# Side-chain substitutions in a minibinder against a bacterial nuclease domain protein

The target is a bacterial Phage-Barnase-EndoU-ColicinE5/D-RelE like nuclease 2 domain-containing protein.

Target sequence: MDTVISVDGVPIRLTEERWFHIVENLDDMAGHYDDVLETVADPDLVLPGYRGSLIAVRNYGRKRYLFAIYRQVSCDDGFVITAYFDSKINRKRAIWKKT

Starting binder: SAFKNLANALKATVAKLPDGEYKAEDLSDKDKEELKKLIKEFFKSEGIEIKAEIEDMLIAYFDRKLINAGYPPHLVNKMMQVFEIVLKEIIKNQ

Folding the sequences together gives this model.
């Protein structure tokens, strides 16, 4: 299990169980463990999600945006829900952007 | 596409519902059965198995698909409430 600090200063956990489910169910995620951590810690932007989830997005080039969806349970704890690559992004909903 | 069929059915379902937080009782049995079929077809088309262990992943995945498709935030919230209700029933009945 590894932990990174979100843009809000909250520690976000990526558990081995969660990583197994991501790789098992989502094509092209194997080998990108460190990229998921990097995306949460240093995104290009963050979008709001359903029921207070947060969506960190980082451009990895070649029409590949990595989306890391996470939840902040408190100011001291959070966790990654899922992650995947997609070529499409709706930037208009961003609640945080890297300057 | 399986995404558009599901999104259109969710939109039609929420159009019949009042504002506020939805519960399973707010959906007709007919609407629930149609939506179960469409949710299963959607995840099949995405190559993703519906399992209890990944319920929160499935919810986050579809929420992002709706956001990326450009649906307005208030509509996404309503559609996701119905999606979540029906997904939980699929999982419960496995």
């Amino acid at each position: 299990m590894d932990t990174v600090i979100s843009v809000d200063g909250v520690p976000i956990r990526l558990t081995e169980e969660r990583w197994f489910h991501i790789v098992e169910n989502l094509d092209d995620m194997a080998g990108h463990y460190d990229d998921v951590l990097e995306t949460v810690a240093d995104p290009d932007l963050v979008l709001p999600g359903y029921r207070g989830s947060l969506i960190a997005v980082r451009n990895y080039g070649r029409k590949r945006y990595l989306f890391a969806i996470y939840r902040q349970v408190s100011c001291d704890d959070g966790f990654v829900i899922t992650a995947y690559f997609d070529s499409k992004i709706n930037r208009k909903r961003a609640i945080w952007k890297k300057t | 596409s399986a995404f558009k069929n599901l999104a259109n059915a969710l939109k039609a379902t929420v159009a019949k519902l009042p504002d506020g937080e939805y519960k399973a009782e707010d959906l007709s049995d007919k609407d629930k059965e149609e939506l179960k079929k469409l949710i299963k077809e959607f995840f099949k088309s995405e190559g993703i198995e519906i399992k209890a262990e990944i319920e929160d992943m499935l919810i986050a995945y579809f929420d992002r698909k709706l956001i990326n498709a450009g649906y307005p935030p208030h509509l996404v919230n309503k559609m996701m409430q119905v999606f979540e209700i029906v997904l939980k029933e699929i999982i419960k009945n496995q």

All structures and binding outcomes here are computed rather than measured, and only experiments could confirm them.

## Design 1: D63E/E84K

Binder D63, in helix 3, lies against target G49 and Y50 and hydrogen-bonds to the Y50 backbone. Binder E84, in helix 4, touches and hydrogen-bonds to that tyrosine and forms a salt bridge with target R51.

The pair brings a large predicted loss, with no reliable bound arrangement. Lysine may be repelled by target R51, although its effect is not isolated. The starting binder remains the current lead.

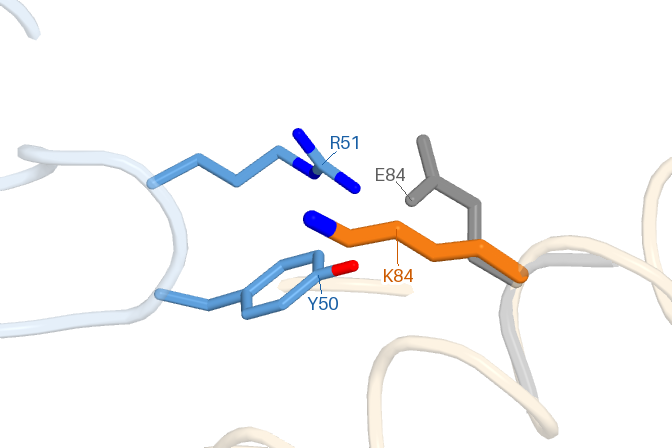
E84K overlaid on the earlier pose near target Y50 and R51, with the old side chain gray, the new one orange and target residues blue. In every panel, a dashed line is a polar contact in that particular model; the description keeps to bonds found in a majority of the models.

## Design 2: M57N/I59Y

In binder helix 3, M57 nestles among target R18, H21, I22, I81 and T82, while I59 touches target Y50.

This design ranks lower. N57 hydrogen-bonds to target R18 and the I81 backbone but gives up H21 and I22, and Y59 only grazes target Y50. The new polar bonds apparently cannot repay the lost nonpolar packing.

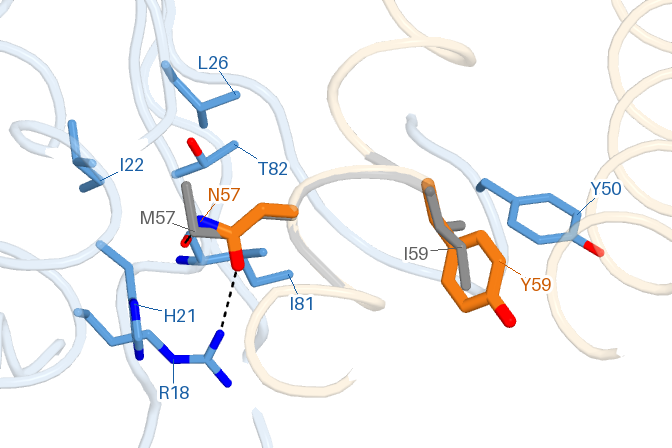
M57N/I59Y with target R18, H21, I22, Y50 and I81.

## Design 3: M57D/Y71H/Q81R

Binder M57 changes again, now with loop residue Y71, which skims target R93, and helix 4 residue Q81, which rests on target Y50.

The modelled interface deteriorates sharply. D57 pairs with target R18, but binder D56 loses its own bridge there, and most of the methionine's packing disappears. R81 also sits near the positive target R51, so lost packing and repulsion probably both contribute.

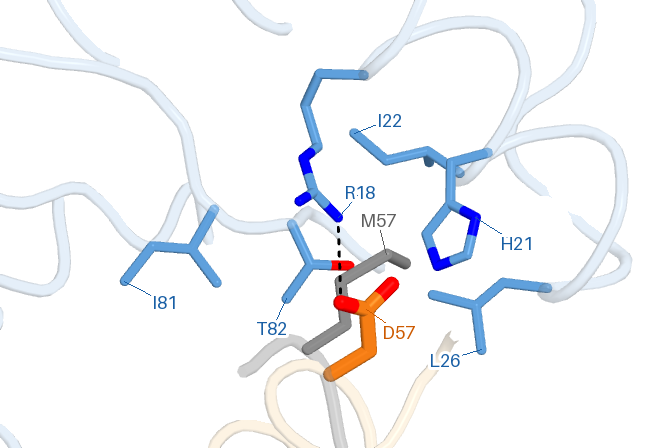
M57D among target R18, H21, I22, I81 and T82.

## Design 4: E21L/I67K/N68D

Binder loop residue E21 forms a salt bridge with target R51. In helix 3, I67 leans on target R93 and bonds through its backbone to N90, while binder N68 hydrogen-bonds to the target backbone from K88 to N90.

The variant is expected to be a much weaker binder, and its placement is uncertain. Plausibly, leucine forfeits the salt bridge, lysine repels target R93, and aspartate lacks the amide that donates hydrogen bonds.

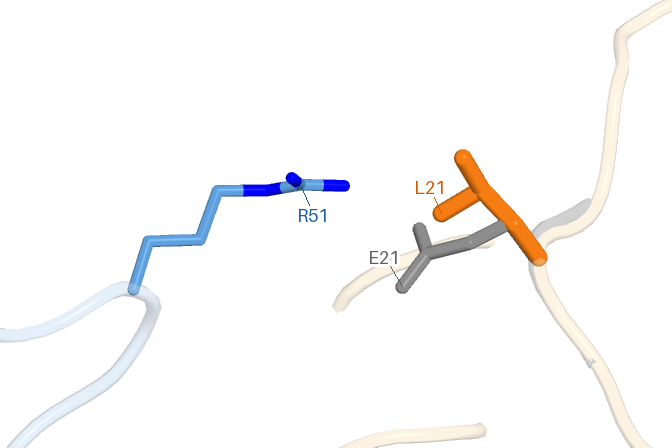
E21L overlaid on the earlier pose beside target R51.

## Design 5: E21Y/D63H

Aromatic rings replace binder E21, the partner of target R51, and binder D63, which holds the target Y50 backbone.

This combination underperforms badly in silico. No dependable complex emerges, perhaps because the salt bridge is removed and histidine fits poorly against the backbone.

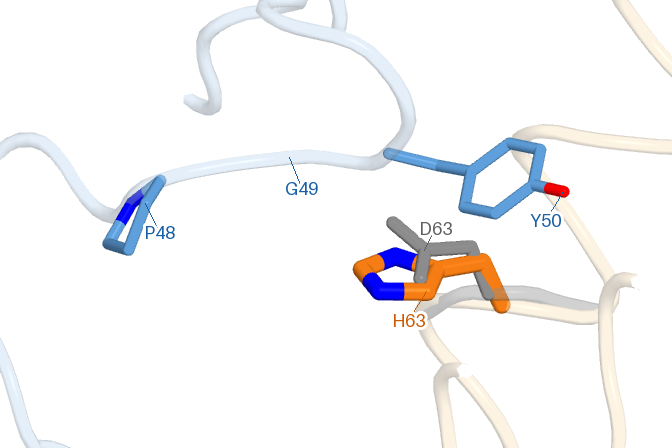
D63H beside target P48, G49 and Y50.

## Design 6: K51A/R64K

Binder loop residue K51 pairs with target E24. R64, in binder helix 3, spans target I55, F67, Y84 and D86, hydrogen-bonding to Y84 and forming a salt bridge with D86.

Predicted binding is essentially unchanged, and the current lead stays. A51 makes no lasting contact, while K64 keeps the D86 bridge but loses target I55 and the hydrogen bond to Y84. These lost interactions, including the E24 pairing, appear dispensable.

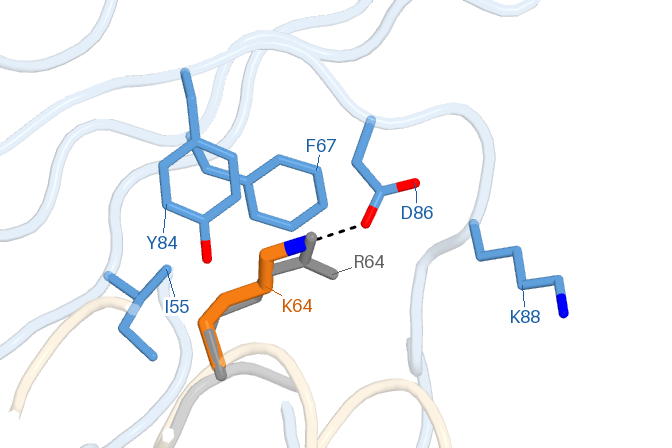
R64K against target I55, F67, Y84 and D86.

## Design 7: H74D/V76T

Both positions lie in binder helix 4, where H74 has no persistent target partner and V76 only brushes target R93.

The result is a predicted gain, making this design the current lead. D74 still has no steady partner and T76 remains marginal, so the contacts do not explain the improvement.

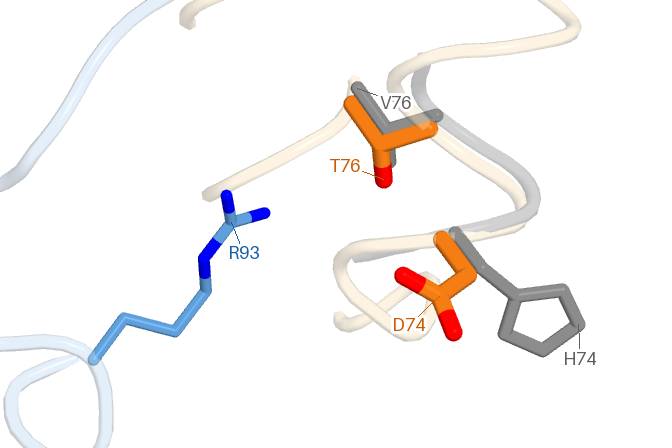
H74D/V76T with target R93.

## Design 8: Y61F/D63E/Q81I

Binder Y61, in helix 3, lies against target L26 and Y84. Binder D63 and Q81 both meet target Y50.

The design ranks about level with the current lead and is not kept. F61 retains only target L26, E63 preserves the backbone hydrogen bond, and binder I81 still touches Y50. Glutamate thus seems acceptable at 63, which points toward E84K as the trouble in design 1.

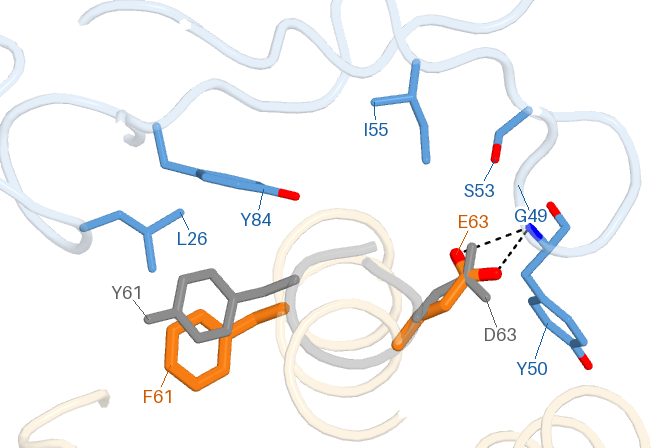
Y61F/D63E with target L26, G49, Y50 and Y84.

## Design 9: D63E/R64E/E84D

The binder's acids beside target Y50 change length, and binder R64, the partner of target D86, reverses charge.

A large predicted loss follows. E63 and D84 keep their hydrogen bonds to Y50, but E64 touches only target Y84. An acid near target D86 is a likely cause, though shortening binder E84 may also matter.

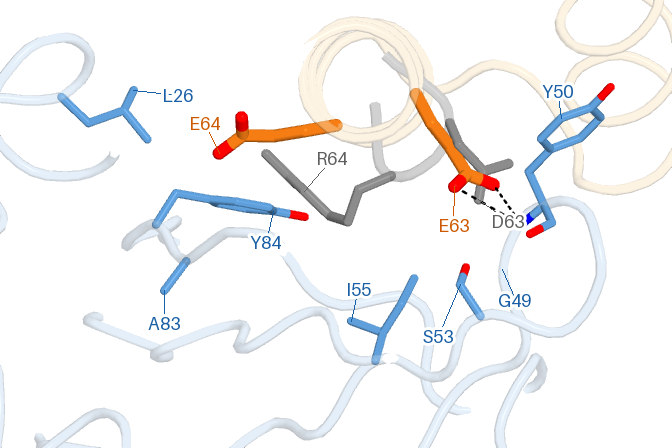
D63E/R64E with target G49, Y50, I55 and Y84.

## Design 10: D63E/I67L/E84N

Here D63E accompanies substitutions at binder I67, which rests against target R93, and binder E84, which hydrogen-bonds to target Y50.

The variant ranks far lower and has no well-defined binding mode. Since D63E is tolerated in design 8, suspicion falls on leucine's different branching or the shorter, neutral N84.

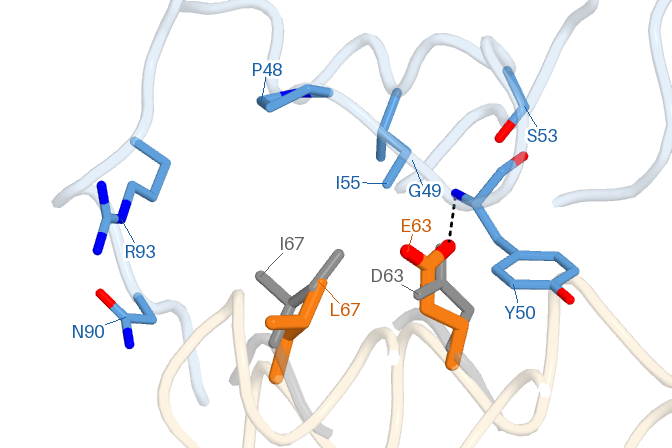
D63E/I67L with target G49, Y50, N90 and R93.

## Design 11: Y61S/E84M

Serine replaces the binder ring that meets target L26 and Y84, and methionine replaces the acid bonded to target Y50.

Much weaker binding is expected. S61 has no stable contact, and M84 touches Y50 without a hydrogen bond. Binder I59 also slips off Y50, so the damage probably extends across several parts of the interface.

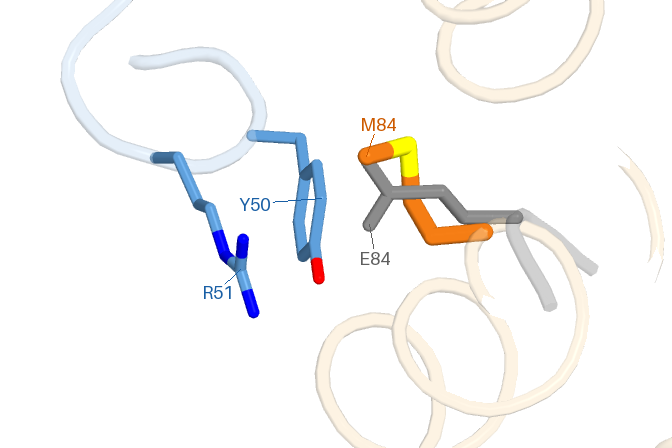
E84M beside target Y50 and R51.

## Design 12: E53R/M57R/N68R

Arginines replace binder loop residue E53, which grazes target H21; binder M57, seated among target R18, I22 and I81; and binder N68, bonded to the backbone of target K88 and N90.

The modelled interface deteriorates severely, leaving no trustworthy arrangement. A bulky cation probably fits poorly beside target R18, and another may be too long to reproduce the bonds of N68.

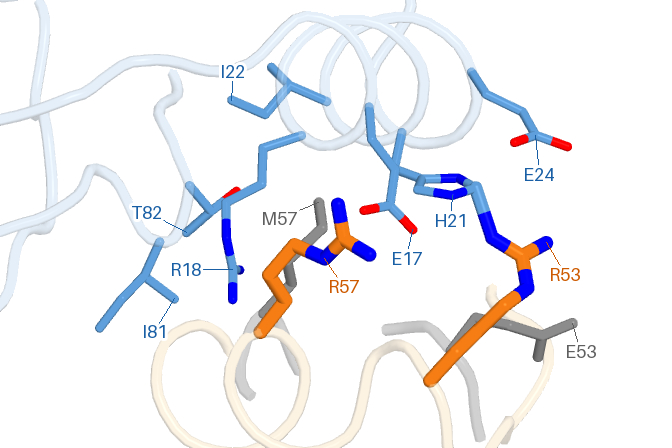
E53R/M57R with target R18, H21, I22 and I81.

## Design 13: I59F/Y71W

Binder I59 contacts target Y50, and binder Y71 lightly touches target R93. Both side chains grow.

In silico, this design underperforms by a wide margin. F59 loses steady contact and binder E84 no longer packs against Y50, while W71 stays peripheral. Together with design 2, this suggests that rings fit poorly at 59, though neither design isolates the position.

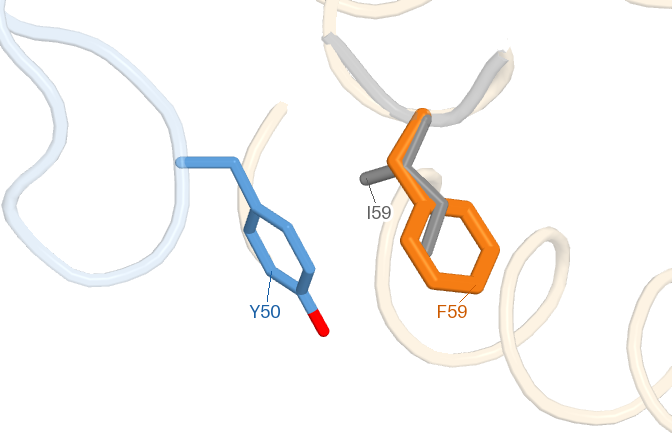
I59F beside target Y50.

## Design 14: Y61K/R64H

Binder Y61 and R64 share target Y84, with the tyrosine also reaching target L26 and the arginine bridging to target D86.

The ranking hardly moves, so the current lead stands. K61 still touches Y84, and H64 hydrogen-bonds to it while lying against target F67 and D86. A salt bridge from position 64 therefore seems optional.

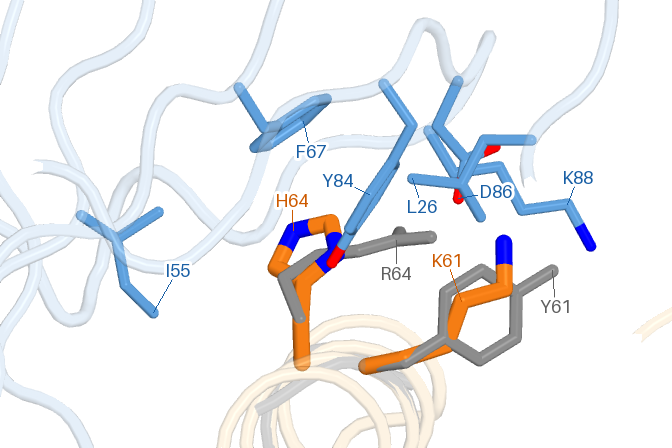
Y61K/R64H with target L26, F67, Y84 and D86.

## Design 15: R64F/P73A

Phenylalanine replaces binder R64, with its polar bonds to target Y84 and D86. Alanine replaces binder P73, which meets target R93 from helix 4.

The modelled interface improves, and this becomes the current lead. F64 lies against target F67, Y84 and D86, while A73 scarcely reaches R93. Binder N68 gains a hydrogen bond to D86, and the binder Y71 backbone gains one to R93. Nonpolar packing and these new bonds may outweigh what is lost.

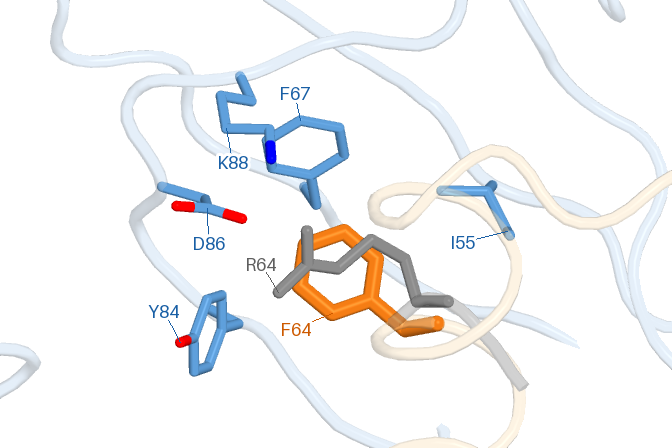
R64F against target I55, F67, Y84 and D86.

## Design 16: N8S/E53S/F64T

Binder N8, in helix 1, has no regular target contact, and E53 only skims target H21. Binder F64 covers target F67, Y84 and D86.

This design ranks higher and takes over as the current lead. T64 touches target I55, F67 and Y84. Binder K65 now reaches Y84 and forms a salt bridge with target D86, which loses its bond to binder N68. Binder Y61 also regains target L26. The smaller threonine may make room for its neighbors, but the serines could contribute.

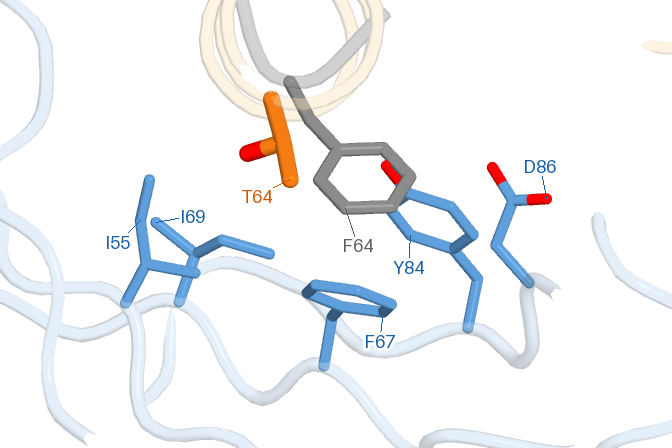
F64T with target I55, F67, I69, Y84 and D86.

## Design 17: D56N/D63Q/E84N

Amides replace three binder acids. D56, in helix 3, pairs with target R18 and touches I81, while binder D63 and E84 hydrogen-bond to target Y50.

The predicted loss is large. Q63 keeps the backbone bond and adds one to target S53, but N56 loses the salt bridge and N84 the Y50 hydrogen bond. Binder M57 also loses target R18 and I22. Positions 56 and 84 look the likelier causes.

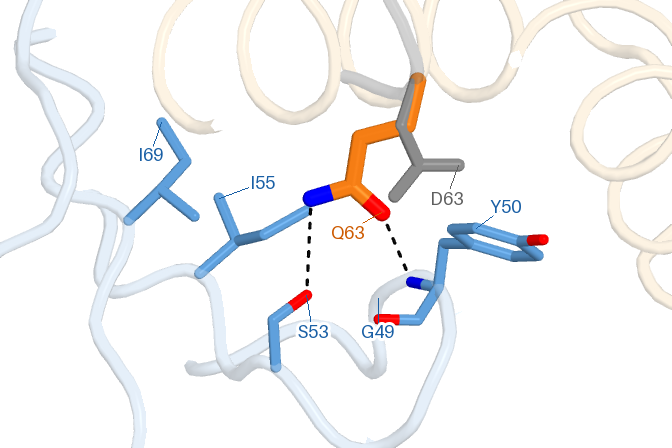
D63Q beside target G49, Y50 and S53.

## The final design: N8S/E53S/R64T/P73A/H74D/V76T

Design 16, which builds on designs 7 and 15, is the best overall and is expected to be a much stronger binder than the start.

Final binder: SAFKNLASALKATVAKLPDGEYKAEDLSDKDKEELKKLIKEFFKSEGIEIKASIEDMLIAYFDTKLINAGYPADLTNKMMQVFEIVLKEIIKNQ

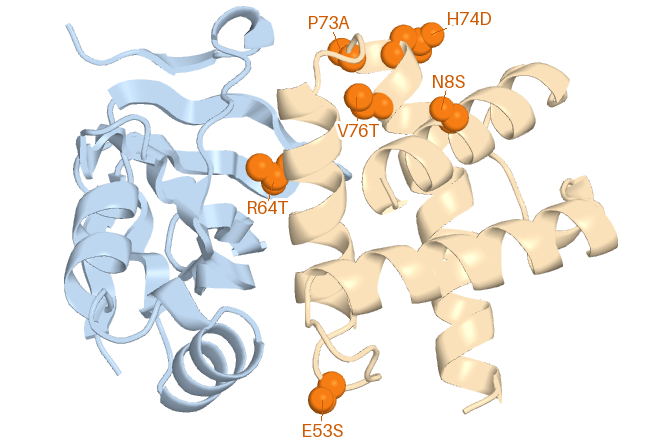
The final complex, with the target pale blue, the binder pale orange and side chains that differ from the start as orange spheres.

## What this target wants from a binder

Binder helices 3 and 4 carry most of the modelled interface. Because substitutions always come in groups here, preferences at single positions are inferences.

Around target Y50, the predictions favor isoleucine at binder position 59, aspartate or glutamate at 63, and glutamate at 84; every design that replaces E84 ranks far lower. Near target R18 and I22, they favor an acid at binder position 56 and a flexible, nonpolar methionine at 57. Along target K88 to R93, they favor keeping binder I67 and N68.

Binder position 64 is more permissive, with threonine beside K65 in the best combination, and position 61 seems to need enough length to reach target L26 or Y84. The predictions disfavor binders with polar or charged residues at 57, rings at 59, serine at 61, an acid at 64, or new positive charges facing target R18, R51 or R93.